Researcher: The target is steroid Delta-isomerase: MTDHLDHLAIKANIQSVTLASEGNKDAWLALYADDAILQDPVGKSPLEESGNGHAGKPAIEAFWDTVIGPSNIQIHVKKRIPSGDRHCAVLQTAINDMGNGKTTEVDMIATYEVDDNGLIKRMSAYWCFDDLMKQMF

The starting nanobody is: EVQLVESGGGLVQPGRSLTLSCAASGFTIDDYVMGWYRQAPGKQRELVAAIYNKVAKEADSVKGRFTISRDNAKNSIYLQMNSLRPEDTALYYCARIPSLFYDLGSIVWGQGTQVTVSS

Predicted starting complex, target first:
Amino acid sequence: MTDHLDHLAIKANIQSVTLASEGNKDAWLALYADDAILQDPVGKSPLEESGNGHAGKPAIEAFWDTVIGPSNIQIHVKKRIPSGDRHCAVLQTAINDMGNGKTTEVDMIATYEVDDNGLIKRMSAYWCFDDLMKQMF
Amino acid sequence: EVQLVESGGGLVQPGRSLTLSCAASGFTIDDYVMGWYRQAPGKQRELVAAIYNKVAKEADSVKGRFTISRDNAKNSIYLQMNSLRPEDTALYYCARIPSLFYDLGSIVWGQGTQVTVSS
């Protein structure tokens, strides 16, 4: 495989995890197309009960304000696999330091689809809500 | 002003039951992870139960005995504590947890309600 760092979907993942870990809301939101869909997690969950995802920038902004913004999250990518010109799948772990020596870790598979300009059209993260809640204890 | 006010603590004999209540004001509990922590003398504060939307979970040490619930219309959460044991003796705190990926410094705490279980 040649250099994946020029792949638009790989670049979107790199920027997304970096900006989320830096707490940079405006730059993170700018990664998304206006009509993008964010599924995080995919399927029905307490974070999005319809299972259709967070559709459009206002809903994606609300997800940031609820989940990412209040957190001290770091995302470690273990593997990035490009597919076609505009898609990738990544194996990554979201790590949050709760303070006093306790951390939580969520392993996930995330998929990215971008448009011709590199803006995210769909991001789908596969992780288990119940596994995260269990770790809060 | 954001406030959490706990009530329902007291002195009870082992094996008995107690219900803690927490009334929230200044925000609506619908959008937050809400929880009950406890702190026994000489120990660190520990999460004993949490609820987000319709999903509730209790710590393994109290599972099957304690049940968290919420009433969004009353803007309140509750902790039903059954089969109480002396080791459940602690100061119990209602907590508003800002996110699933949170740090402890961002939690909003109530003042606490004392539960004492002794024969």

Modeller: Every structure and binding outcome here comes from computation, not experiment.

Researcher: Numbering sequentially along each chain, the first round makes D31L in CDR1 and I107A in CDR3, where neither old residue steadily touches the target. Is this variant predicted to bind more tightly?

Modeller: Yes, more tightly, and it becomes the parent sequence. L31 rests against target K44, while A107 makes no steady contact. The pose shifts, letting binder Y32 hydrogen-bond to target E49. Removing an acid near E49 may help, though neither edit is isolated.

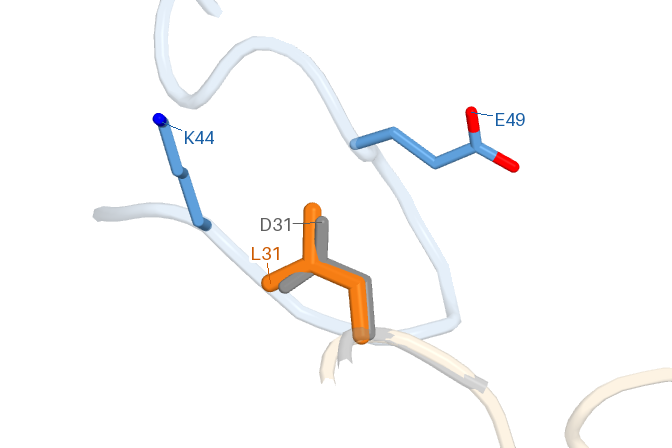
D31L near target K44 and E49, with the old binder overlaid on the new pose, old side chain gray, new orange and target residues blue. In every panel, a dashed line is a polar contact in that particular model; the text goes by what most predictions agree on, which may be fewer bonds.

Researcher: Binder L31 touches target K44, and Y52 in CDR2 covers target P46, F129, D130 and M133. After L31F and Y52D, does predicted binding go down?

Modeller: Yes, sharply. F31 keeps the lysine contact, but D52 retains only target M133 and sits near target D130. Lost aromatic packing and charge repulsion are plausible causes.

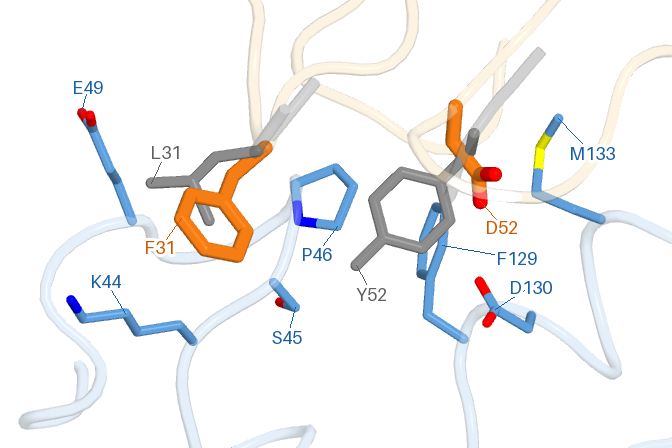
L31F and Y52D with target K44, P46, F129, D130 and M133.

Researcher: Binder I51 grazes target M133, while L100 nestles against target L47, V67 and M136. Do I51K and L100R make a weaker predicted binder?

Modeller: Yes, weaker. K51 only brushes target F137, and R100 hydrogen-bonds to the target's T66 backbone, probably a poor exchange for hydrophobic packing.

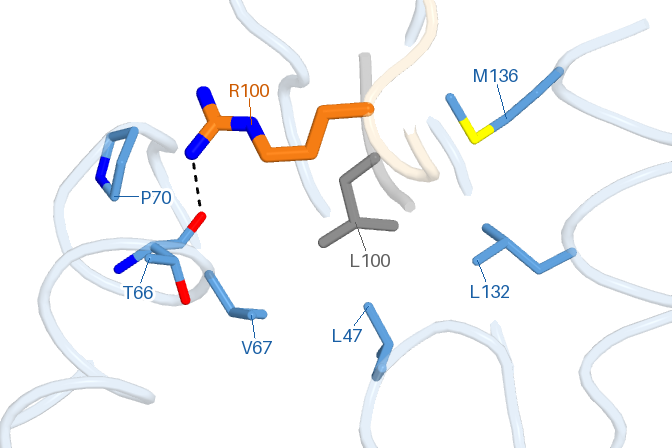
L100R with target L47, T66, V67 and M136.

Researcher: Binder Y32 and N53 hydrogen-bond to target E49 and D130, respectively. Are Y32N and N53R bad news for modelled binding?

Modeller: Yes, bad news. N32 has no steady contact, while R53 forms a salt bridge with target E49. The pose shifts and binder V33 leaves target P46, F129 and M133, losses that may outweigh the bridge.

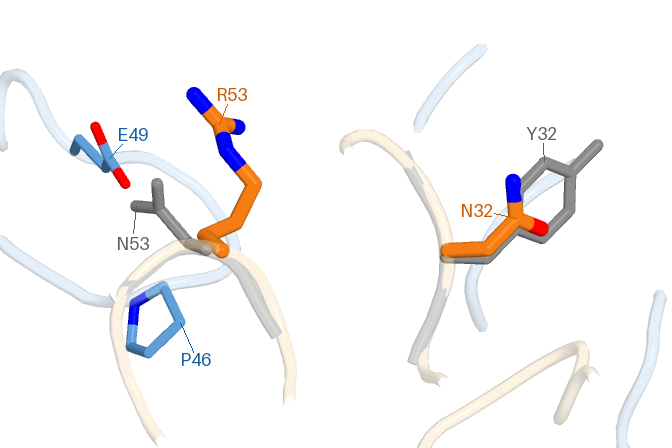
Y32N and N53R near target P46 and E49, with the old binder overlaid.

Researcher: Binder K57 touches target K134 and F137, hydrogen-bonding to the former's backbone, and L100 meets target L47, V67 and M136. With K57Q and L100V, is predicted binding tighter?

Modeller: No, about as tight, so neither is kept. Q57 retains the packing without the bond, and V100 touches target T66 and V67. A smaller hydrophobic residue seems tolerable here.

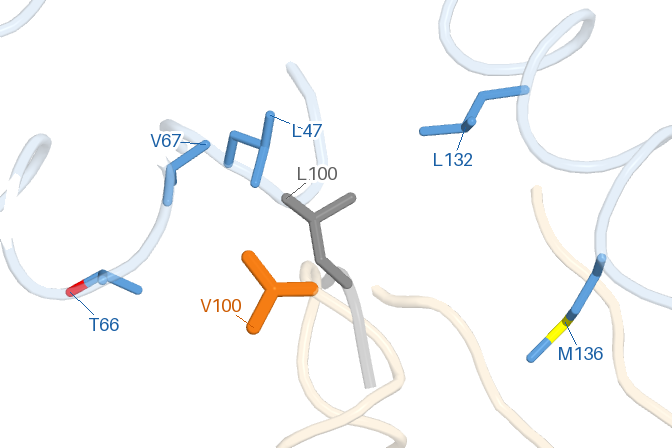
L100V with target L47, T66 and V67.

Researcher: Binder V33 contacts target P46, F129 and M133, while S99 contacts target P46, L47 and F129. After V33I and S99N, does computed binding drop?

Modeller: No, it stays level, and the parent sequence stands. I33 meets target F129, M133 and F137, and N99 hydrogen-bonds to the target's P46 backbone. Both edits preserve side-chain character, perhaps explaining the tie.

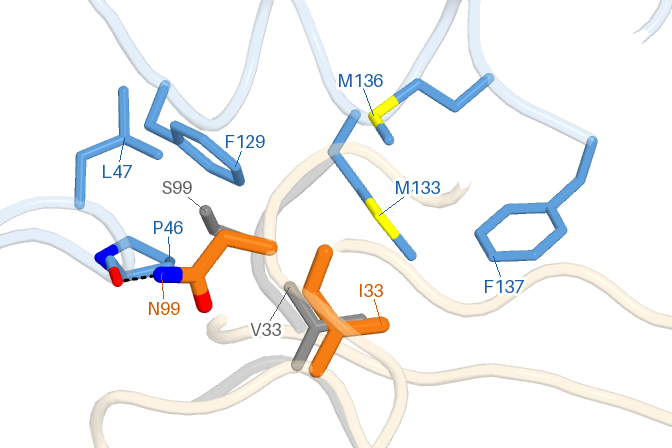
V33I and S99N with target P46, F129, M133 and F137.

Researcher: Binder A50 touches target F137, and S99 lies against target P46, L47 and F129. Do A50L and S99R weaken predicted binding?

Modeller: It is not weaker, just equivalent, and neither carries forward. L50 adds target M133 and M136, while R99 hydrogen-bonds to target T66 and the target's L47 backbone. There appears to be room for bulk, but no net reward.

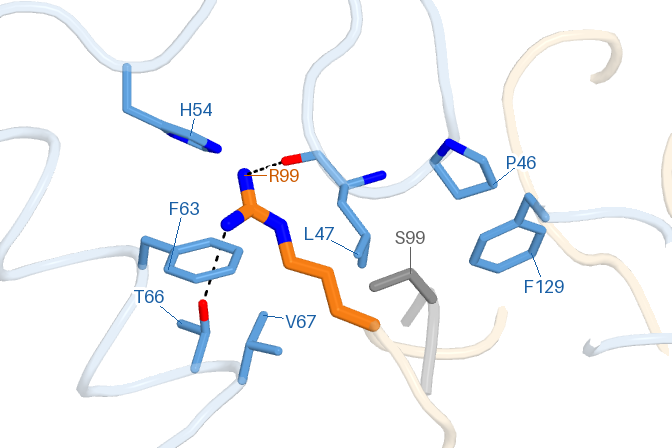
S99R with target P46, L47, T66 and F129.

Researcher: Binder V55 sits against target D130, M133 and K134, and F101 against target M136 and F137. Are V55A and F101Y bad news for predicted binding?

Modeller: Yes, very bad news. The binder cannot be placed reliably, so contacts cannot explain the result.

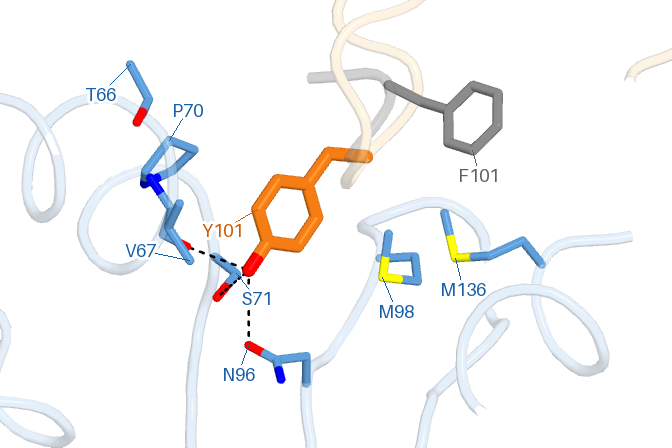
F101Y with target V67, S71, N96, M98 and M136.

Researcher: V55W and L100F enlarge the valine on target D130, M133 and K134 and the leucine on target L47, V67 and M136. Is tighter binding predicted?

Modeller: No, less tight. W55 trades target M133 for F137, and F100 trades target M136 for L132. Binder V33 loses target P46, F129 and M133, suggesting that the rings disturb neighbouring packing.

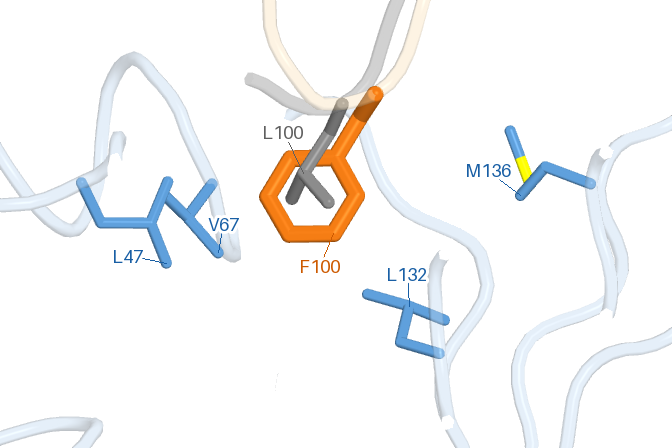
L100F with target L47, V67, L132 and M136.

Researcher: Binder L31 touches target K44, and Y32 hydrogen-bonds to target E49. After L31D and Y32R, does modelled binding go down?

Modeller: Yes, it goes down. Neither new residue makes steady contact. The charges look complementary to the target's, but apparently fail to pair.

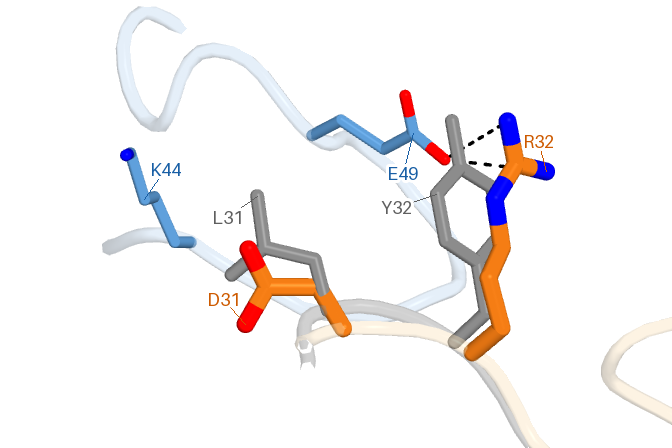
L31D and Y32R with target K44 and E49.

Researcher: Binder V33 meets target P46, F129 and M133, while K57 holds target K134 and F137. Do V33M and K57I give a weaker predicted binder?

Modeller: Yes, far weaker. In a shifted pose, M33 touches target M133 and M136, and I57 touches target M133 and F137. Hydrogen bonds from binder positions 32 and 57 disappear, which may contribute.

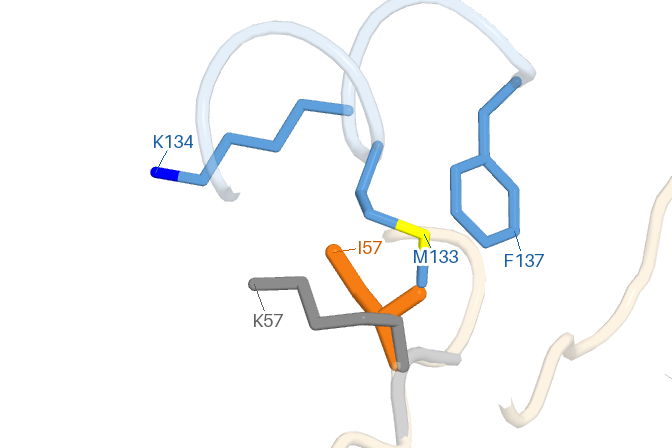
K57I near target M133, K134 and F137, with the old binder overlaid.

Researcher: Binder V55 contacts target D130, M133 and K134, and L100 contacts target L47, V67 and M136. Are V55N and L100V bad news for computed binding?

Modeller: Yes, very bad. N55 keeps only target K134, and V100 loses target M136. Since L100V is tolerated alongside K57Q, suspicion falls on the polar residue at 55, though this is not proof.

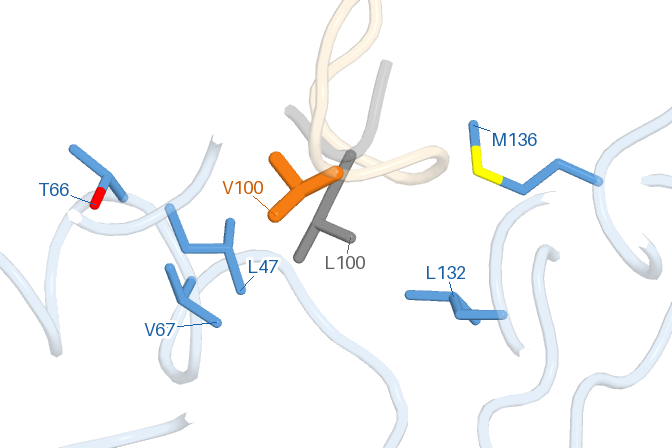
L100V with target L47, V67 and M136.

Researcher: Binder L31 leans on target K44, and N53 hydrogen-bonds to target D130. With L31I and N53L, is the variant expected to bind more tightly?

Modeller: No, much less tightly. The pose shifts, I31 meets target E49, and L53 has no steady partner. Leucine cannot replace asparagine's hydrogen bond, probably part of the cost.

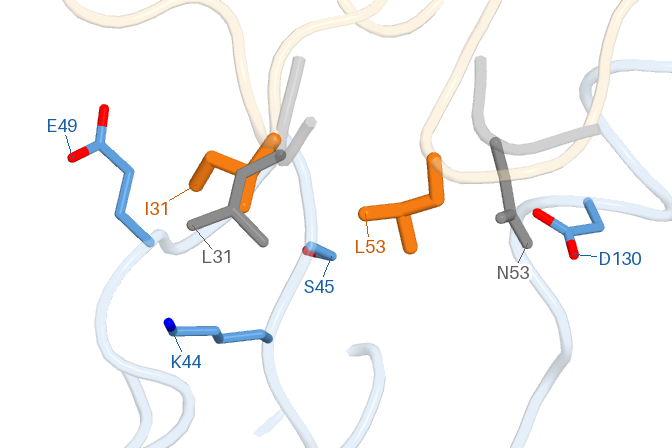
L31I and N53L with target K44, E49 and D130.

Researcher: Binder F101 touches target M136 and F137, and Y102 touches target P70 and S71. After F101Y and Y102V, does predicted binding fall?

Modeller: No, it rises, and both edits enter the parent sequence. Y101 settles among target V67, S71, N96, D97, M98 and L132 and hydrogen-bonds to target T104, while V102 meets target T66. A ring bearing a hydroxyl may suit this partly polar patch. The earlier loss with F101Y could therefore reflect V55A, or a need for V102 alongside it.

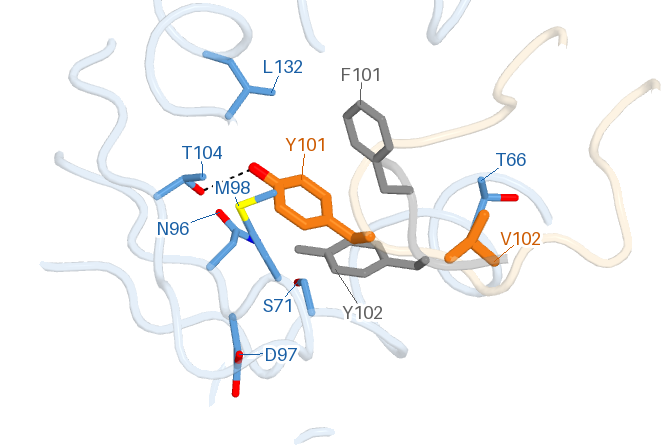
F101Y and Y102V near target T66, S71, M98 and T104, with the old binder overlaid.

Researcher: Binder Y32 hydrogen-bonds to target E49, and L100 now touches target L132 and M136. Do Y32K and L100M make a weaker predicted binder?

Modeller: Not weaker but stronger, and both join the parent sequence. K32 forms a salt bridge with target E49, and M100 fits against target L47, V67 and L132. Charge pairing, flexible hydrophobic packing or both could be responsible.

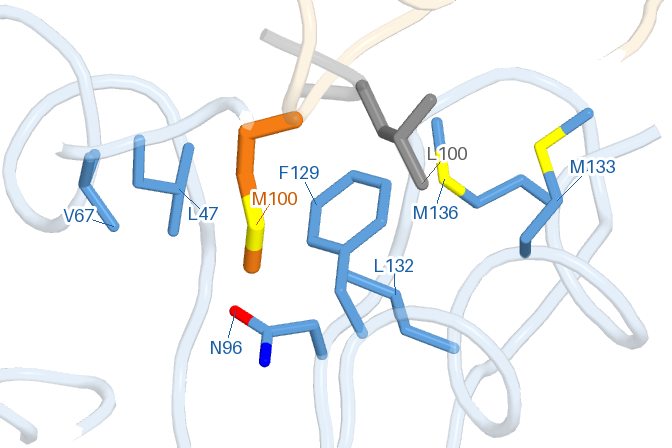
L100M with target L47, V67, L132 and M136.

Researcher: Binder L31 touches target K44 and E49, and K32 pairs with that glutamate. Are L31D and K32H bad news for predicted binding?

Modeller: Yes, very bad news. D31 forms a salt bridge with target K44 but also lies near target E49, to which H32 offers only a hydrogen bond. Repulsion and the lost lysine bridge probably outweigh the new pairing.

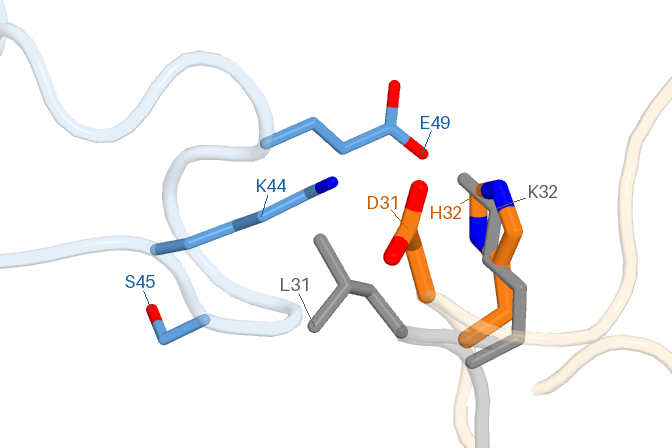
L31D and K32H with target K44, S45 and E49.

Researcher: Which design comes out best overall?

Modeller: The one carrying D31L, Y32K, L100M, F101Y, Y102V and I107A. It is predicted to bind far better than the start, with a confidently modelled interface: EVQLVESGGGLVQPGRSLTLSCAASGFTIDLKVMGWYRQAPGKQRELVAAIYNKVAKEADSVKGRFTISRDNAKNSIYLQMNSLRPEDTALYYCARIPSMYVDLGSAVWGQGTQVTVSS

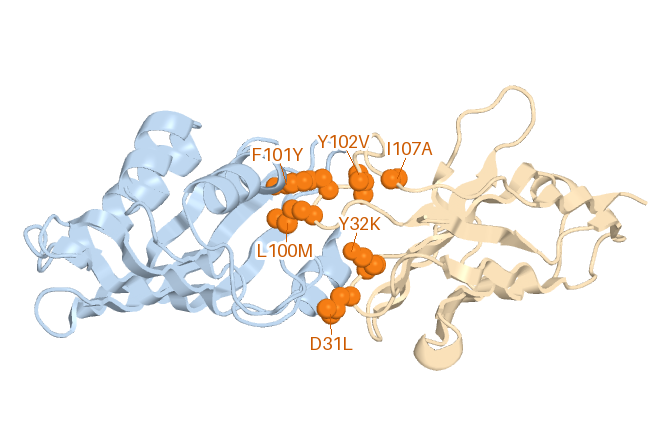
The final complex, target pale blue and binder pale orange, with side chains changed from the start as orange spheres.

Researcher: What does this target want from a binder?

Modeller: The predictions favor hydrophobic packing supported by well-placed polar contacts, although paired edits leave individual contributions uncertain. Binder V33, Y52 and V55 cover the target surface around F129 and M133. Binder N53 hydrogen-bonds to target D130, and K57 to the target's K134 backbone.

In CDR1, they favor uncharged leucine at 31 and lysine at 32, facing target E49. In CDR3, they favor methionine at 100 against target L47, V67 and L132, with valine at 102 beside tyrosine at 101, which in the final model hydrogen-bonds to target S71 and the target's V67 backbone.

Binder positions 50 and 99 appear tolerant. The predictions disfavor designs with aspartate at 31 or 52, arginine or phenylalanine at 100, or any of the replacements tried for N53 and V55.